# Tuning a minibinder against a WXG100 protein

Our target was a Cryobacterium protein of the WXG100 family of type VII secretion targets. The site lay along its helices, where leucines and valines were interspersed with charged and polar side chains.

Target sequence: MHPATESTVGTSWLNQLAALRDQRALLGELKDDVQQAWRQLAPGAMEGSWRSSTQRAYSDRVEYLRGELQGVVAQLEDAESAVNRSIERVQAGA

We began with this 81-residue minibinder, which met the site mainly through helices 2 and 3: DIEEIKEALMELVKSMKSSPPSDGDDLNEFLKQFRKLLAQLPQAFPQADEDDEEEKEEILDLLEILLRSIRALARKIKENA

Structure prediction before any mutation:
Amino acid sequence: MHPATESTVGTSWLNQLAALRDQRALLGELKDDVQQAWRQLAPGAMEGSWRSSTQRAYSDRVEYLRGELQGVVAQLEDAESAVNRSIERVQAGA
Amino acid sequence: DIEEIKEALMELVKSMKSSPPSDGDDLNEFLKQFRKLLAQLPQAFPQADEDDEEEKEEILDLLEILLRSIRALARKIKENA
Repeated sequence: MHPATESTVGTSWLNQLAALRDQRALLGELKDDVQQAWRQLAPGAMEGSWRSSTQRAYSDRVEYLRGELQGVVAQLEDAESAVNRSIERVQAGA
Repeated sequence: DIEEIKEALMELVKSMKSSPPSDGDDLNEFLKQFRKLLAQLPQAFPQADEDDEEEKEEILDLLEILLRSIRALARKIKENA
């Protein structure tokens, strides 16, 4: 028997769960997209199109950025895991 | 093309600074725009001998700022989950 109280609790509870699930999905999709970007920024893809010293400086910046993309992947994995544990906790409490 | 990408990146950085994403809808919007820009990079970056070095440097600088923002956002999500 859960008239108005269930509706109020159900709304807050369901909104939290839906938001967590949306965040988990987005984090996974972003992780995939960042990994794709990492492949697309491969340093060898542009090697034949530049002058010598300018090409080296640009390649160093791209390699640095690729390292940053890998760091972003690790952070997204950590966030995804935390969100997943929160989803399981909310589901268990429901 | 490269100018459009730079303007879009600048808009995203400006939005992030003035109103950082804090919930799922804000995060979704930020991620969609960032994904779109990442997919356009190989086209916008002249792969052959373009003389747009200044524009390329600005784009890489903006990307670095945005990647730091994504890291901070991911950490916030982890802490709040």

All the structures and binding outcomes I will describe were computed rather than measured.

## 1. L27Q

With L27Q in place, predicted binding rose sharply. On binder helix 2, Leu27 had made no lasting contact, whereas glutamine hydrogen-bonded to target Gln23, as did the neighboring binder Asn28. An amide offers hydrogen bonds that leucine cannot, which probably secured this end of the helix. This mutant became the running best.

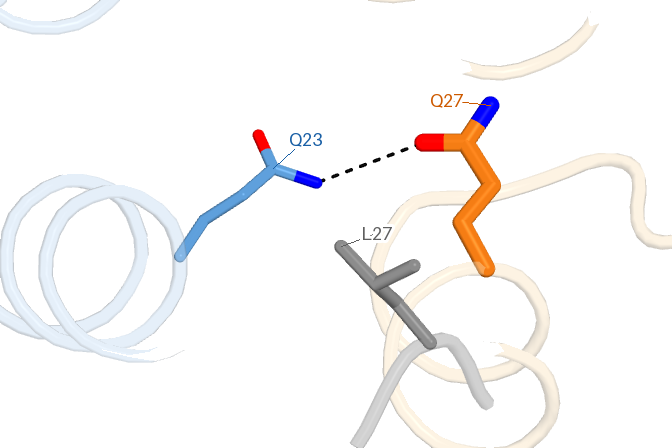
Here is L27Q beside target Gln23, with the old side chain gray, the new one orange and the target blue. The close-ups each come from a single predicted structure, whose polar contacts are dashed; the description keeps to bonds found in a majority of the models.

## 2. A48N/L67Y

Against the running best, A48N/L67Y was predicted to be far weaker. Binder loop residue 48 lost its contact with target Tyr58. On helix 3, the new tyrosine kept leucine's partners, target Leu69 and Val72, and added Leu65. A bulky, polar-tipped ring may have suited that hydrophobic patch poorly, but neither edit was tested alone. Both were dropped.

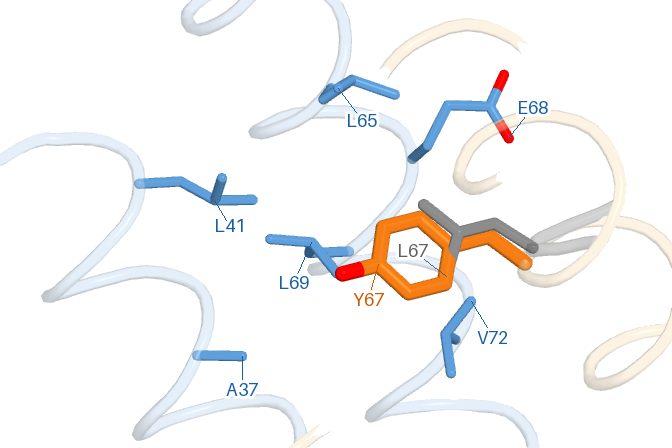
L67Y is shown among target Leu65, Glu68, Leu69 and Val72.

## 3. P42S/R71K

Carrying P42S/R71K, the binder was expected to hold the target about as before. On helix 2, serine only grazed target Gln40, where proline had rested. On helix 3, lysine preserved arginine's contacts with target Gly71, Val72 and Gln75 and formed a salt bridge to Glu68. One long cation apparently stood in for another. Neither edit was kept.

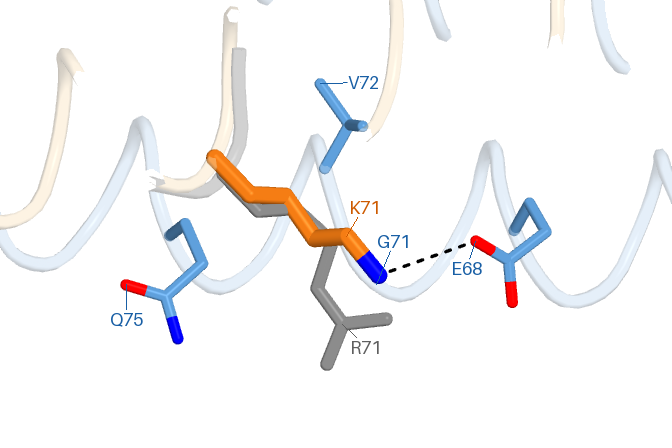
R71K appears with target Glu68, Gly71, Val72 and Gln75.

## 4. G24W/R35L

With G24W/R35L on helix 2, computed binding fell steeply. Tryptophan lay against target Gln23, Leu26 and Leu27, where glycine had hardly reached. Binder Leu35 met target Asp33 and Val34 but gave up arginine's salt bridges to Glu29 and Asp33, and the whole binder shifted. Added bulk, lost charge pairing or both could have been responsible. The running best stood.

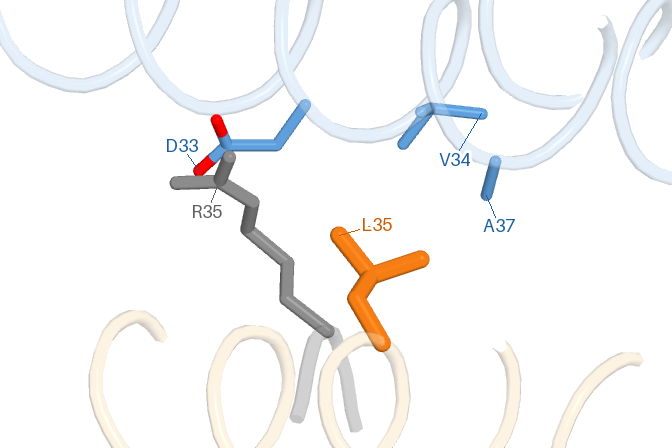
R35L is drawn near target Asp33, Val34 and Ala37, with the old binder overlaid on the new pose.

## 5. A74L

Compared with the running best, A74L was equivalent in predicted binding. On helix 3, alanine had touched target Gln75, and leucine reached Leu76 too. However, binder Leu67 lost target Val72 and binder Ile70 lost target Leu30, perhaps cancelling the gain. The edit was set aside.

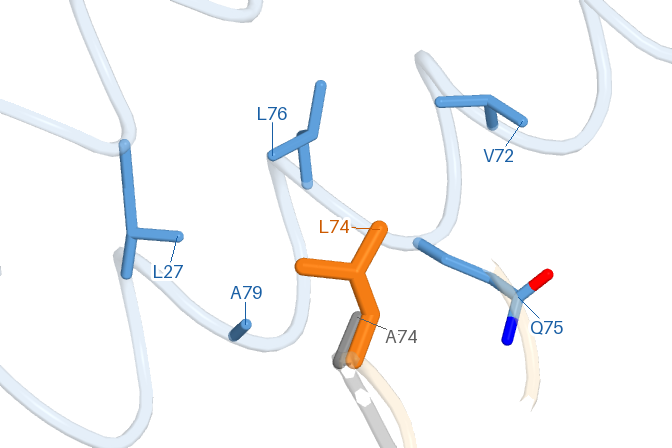
A74L is shown with target Leu27, Val72, Gln75, Leu76 and Ala79.

## 6. R35K/K78Y

Once R35K/K78Y went in, the modelled binder held on much as before. On helix 2, lysine kept the salt bridge to target Asp33 but not to Glu29. On helix 3, tyrosine still lay against target Asp78, Ala79 and Ala82, without the charge pairing. Those lost bridges therefore seemed dispensable. Neither edit went forward.

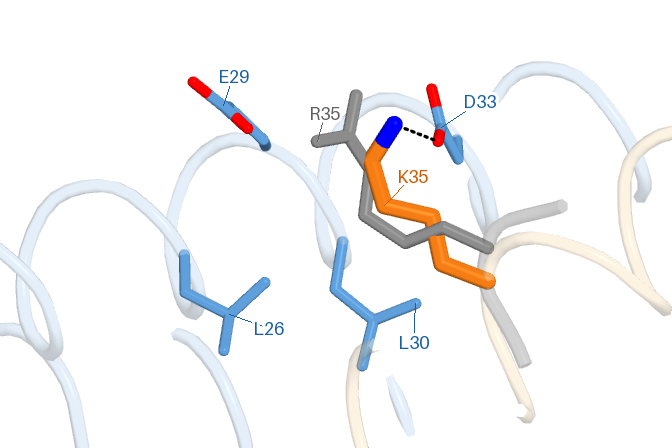
R35K appears beside target Leu26, Glu29, Leu30 and Asp33.

## 7. A48T/E50P

With A48T/E50P in the binder's loop, predicted binding stayed level. Alanine's contact with target Tyr58 disappeared, as did glutamate's hydrogen bond to target Ser52, and the pair was not kept. Notice that mutant 2 also lost that Tyr58 contact, which hints that its trouble lay elsewhere.

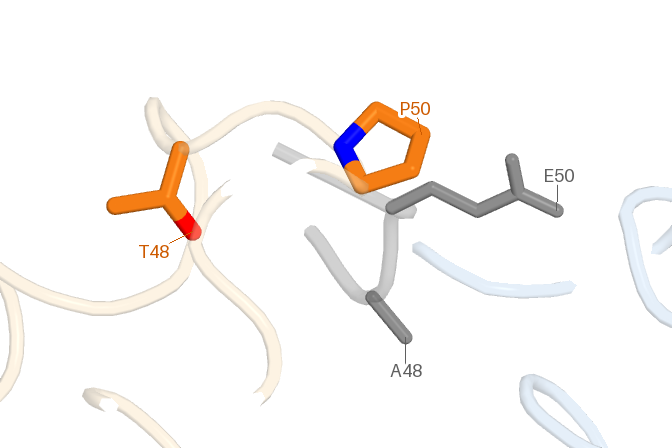
A48T/E50P is shown with the old binder overlaid on the new pose and no target residue near enough to draw.

## 8. R75A

Set against the running best, R75A was computed to bind about equally. Arginine and alanine alike only brushed target Gln75 from helix 3, so the long side chain had probably contributed little. The running best was unchanged.

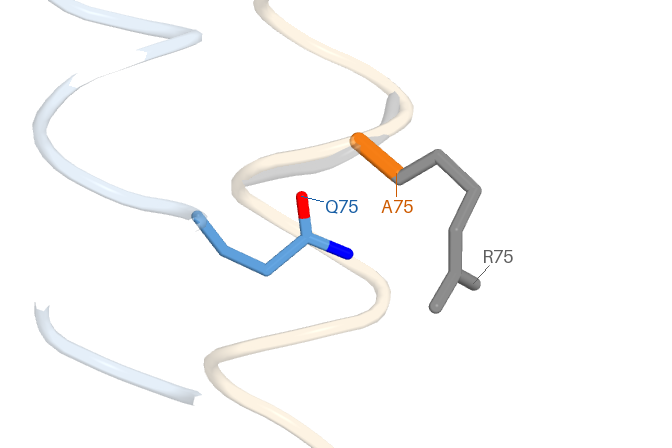
R75A is drawn next to target Gln75.

## 9. L38E/E57K

After L38E/E57K, the binder was predicted to bind as before. On helix 2, glutamate retained target Asp33 and Val34 and traded Ala37 for Leu30. On helix 3, lysine lost glutamate's faint contacts with target Tyr58 and Arg61. You might expect a penalty for an acid beside an aspartate, and the contacts did not explain its absence. Both edits were left behind.

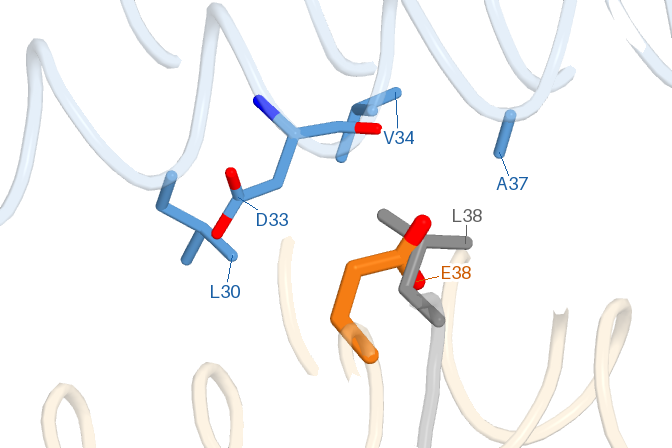
L38E appears among target Leu30, Asp33, Val34 and Ala37.

## 10. K56Q/E64Q

With K56Q/E64Q on helix 3, modelled binding held steady. Binder residue 56 still leaned on target Tyr58. Binder Gln64 replaced a salt bridge to target Arg61 with a hydrogen bond and left Leu65, but also removed a negative charge near target Glu68. These effects may have balanced. The pair was not retained.

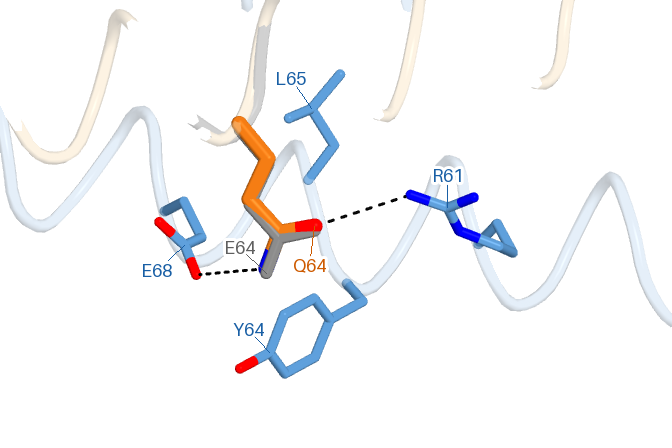
E64Q is shown with target Arg61, Tyr64, Leu65 and Glu68.

## 11. D49P

D49P versus the running best was a predicted tie. In the binder's loop, aspartate had skimmed target Gln55, whereas proline settled against Tyr58. That nonpolar contact apparently added little, and the edit was dropped.

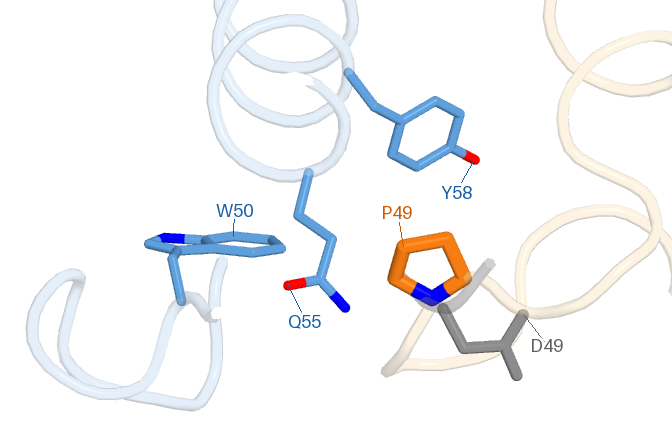
D49P is drawn near target Trp50, Gln55 and Tyr58.

## 12. P46N/E53L

Once P46N/E53L was introduced, the binder was expected to grip the target more tightly. On helix 2, asparagine hydrogen-bonded to the backbone of target Gln40, where proline had lacked a stable partner. On helix 3, glutamate had touched target Thr54, while leucine met Tyr58, whose ring suits a nonpolar neighbor. Either edit or both may have helped. They joined L27Q in the running best.

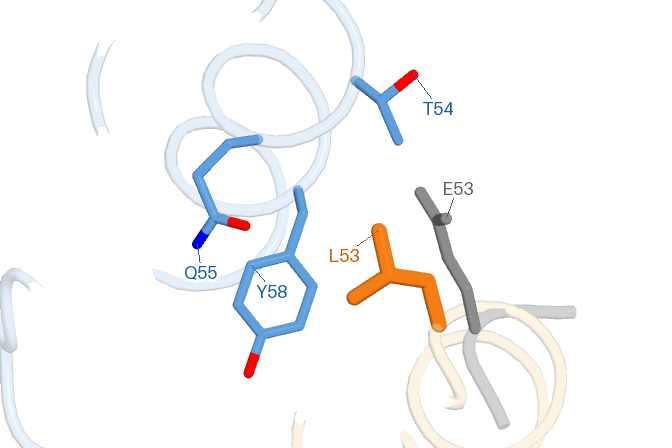
E53L appears with target Thr54, Gln55 and Tyr58.

## 13. G24V/R71K

With G24V/R71K added, predicted binding remained level. On helix 2, valine reached target Ala19, Leu20 and Gln23, well beyond glycine's range. On helix 3, lysine kept the salt bridge to target Glu68 but lost arginine's hydrogen bonds to that residue's backbone and to Gln75. Gain and loss possibly offset each other, and neither edit stayed.

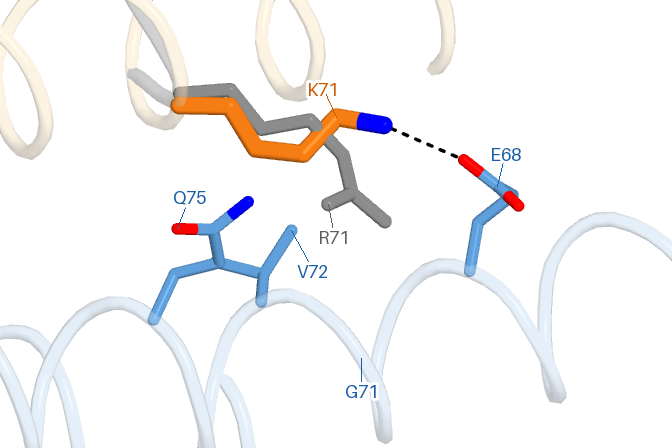
R71K is shown beside target Glu68, Gly71, Val72 and Gln75.

## 14. A74F/R75L

Relative to the running best, A74F/R75L on helix 3 was computed to be weaker. Where alanine had made only glancing contact, phenylalanine pressed against target Leu27, Leu30, Val72, Gln75 and Leu76. Binder residue 75 remained peripheral. Since A74L and R75A had been tolerated earlier, the ring may have been too large, though it was never tested alone. Both edits were discarded.

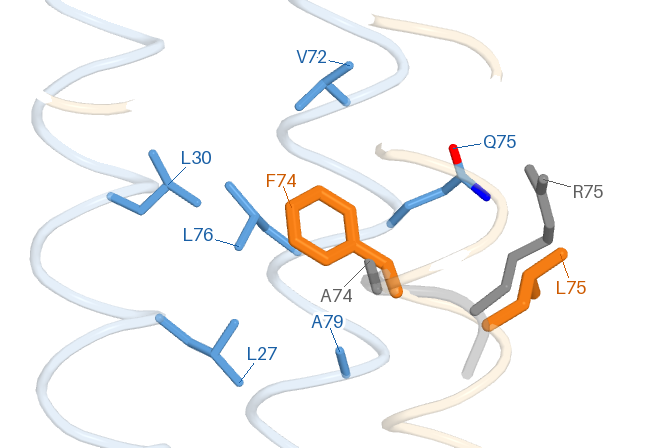
A74F/R75L is drawn with target Leu27, Leu30, Val72, Gln75 and Leu76.

## 15. R68D

Given R68D, the binder kept about the same predicted affinity. On helix 3, arginine had had no regular partner, and aspartate brought a like charge near target Glu68. Any repulsion was presumably mild. The edit was not carried forward.

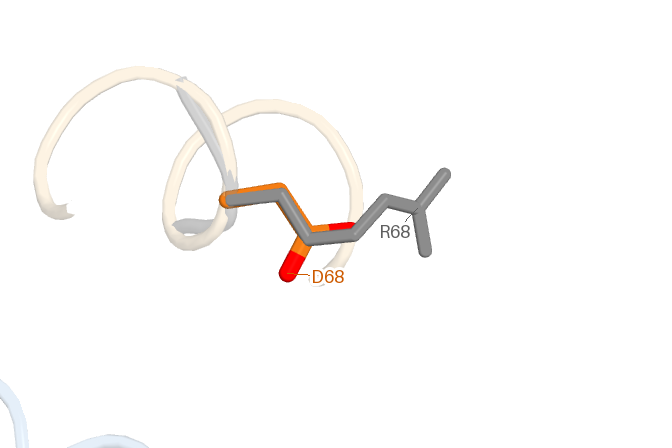
R68D appears with no target residue close enough to draw.

## 16. F45R

With F45R on helix 2, computed binding was essentially unchanged. Arginine kept phenylalanine's contact with target Leu41 but lost Tyr58. It hydrogen-bonded to the backbone of target Gln40 while binder Asn46 stopped doing so, which looked like an exchange with no net gain. The running best stood.

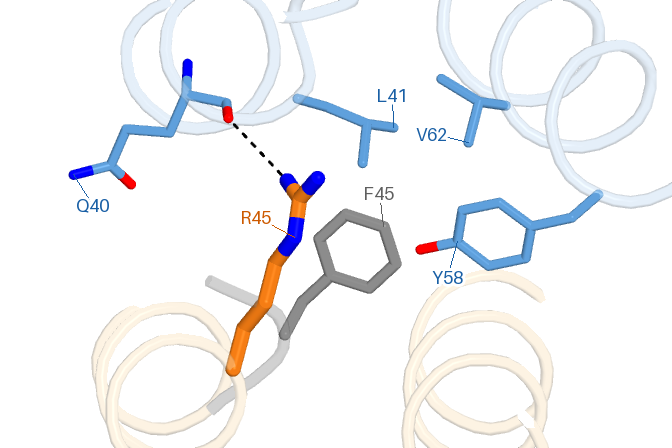
F45R is shown among target Gln40, Leu41, Tyr58 and Val62.

## What this target wants

The best design overall carried L27Q/P46N/E53L. It was predicted to bind far better than the start, with a confidently modelled interface.

Final sequence: DIEEIKEALMELVKSMKSSPPSDGDDQNEFLKQFRKLLAQLPQAFNQADEDDLEEKEEILDLLEILLRSIRALARKIKENA

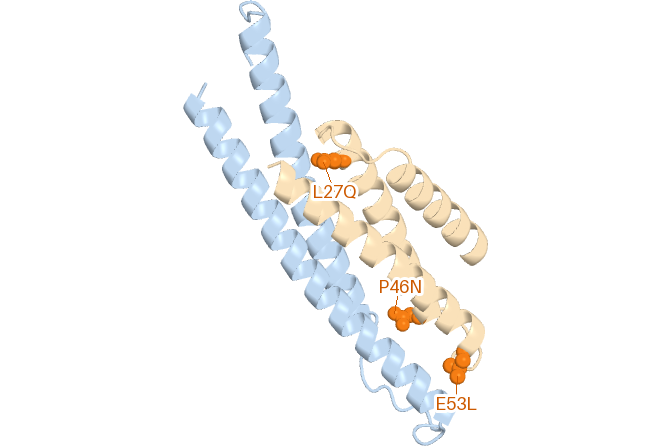
The final complex shows the target in pale blue and the binder in pale orange, with the changed side chains as orange spheres.

So what should you take away? The predictions most clearly favored a hydrogen-bonding amide at binder position 27, working beside binder Asn28 at target Gln23. They also favored, as a pair, an amide at binder position 46 for the target's Gln40 backbone and a leucine at 53 for its Tyr58.

In between, binder Leu31, Phe34, Leu60, Leu67 and Ile70 covered the target's leucines. Cations at binder positions 35 and 71 met target Asp33 and Glu68, while acids at binder positions 61 and 64 met target Arg61, although glutamine was tolerated at 64.

The predictions disfavored mutants with a large aromatic at binder position 24, 67 or 74, one of which also lost the cation at 35. Each aromatic came with a second edit, so treat these as cautions. Overall, the modelling favored well-placed polar partners around the hydrophobic center over extra bulk within it.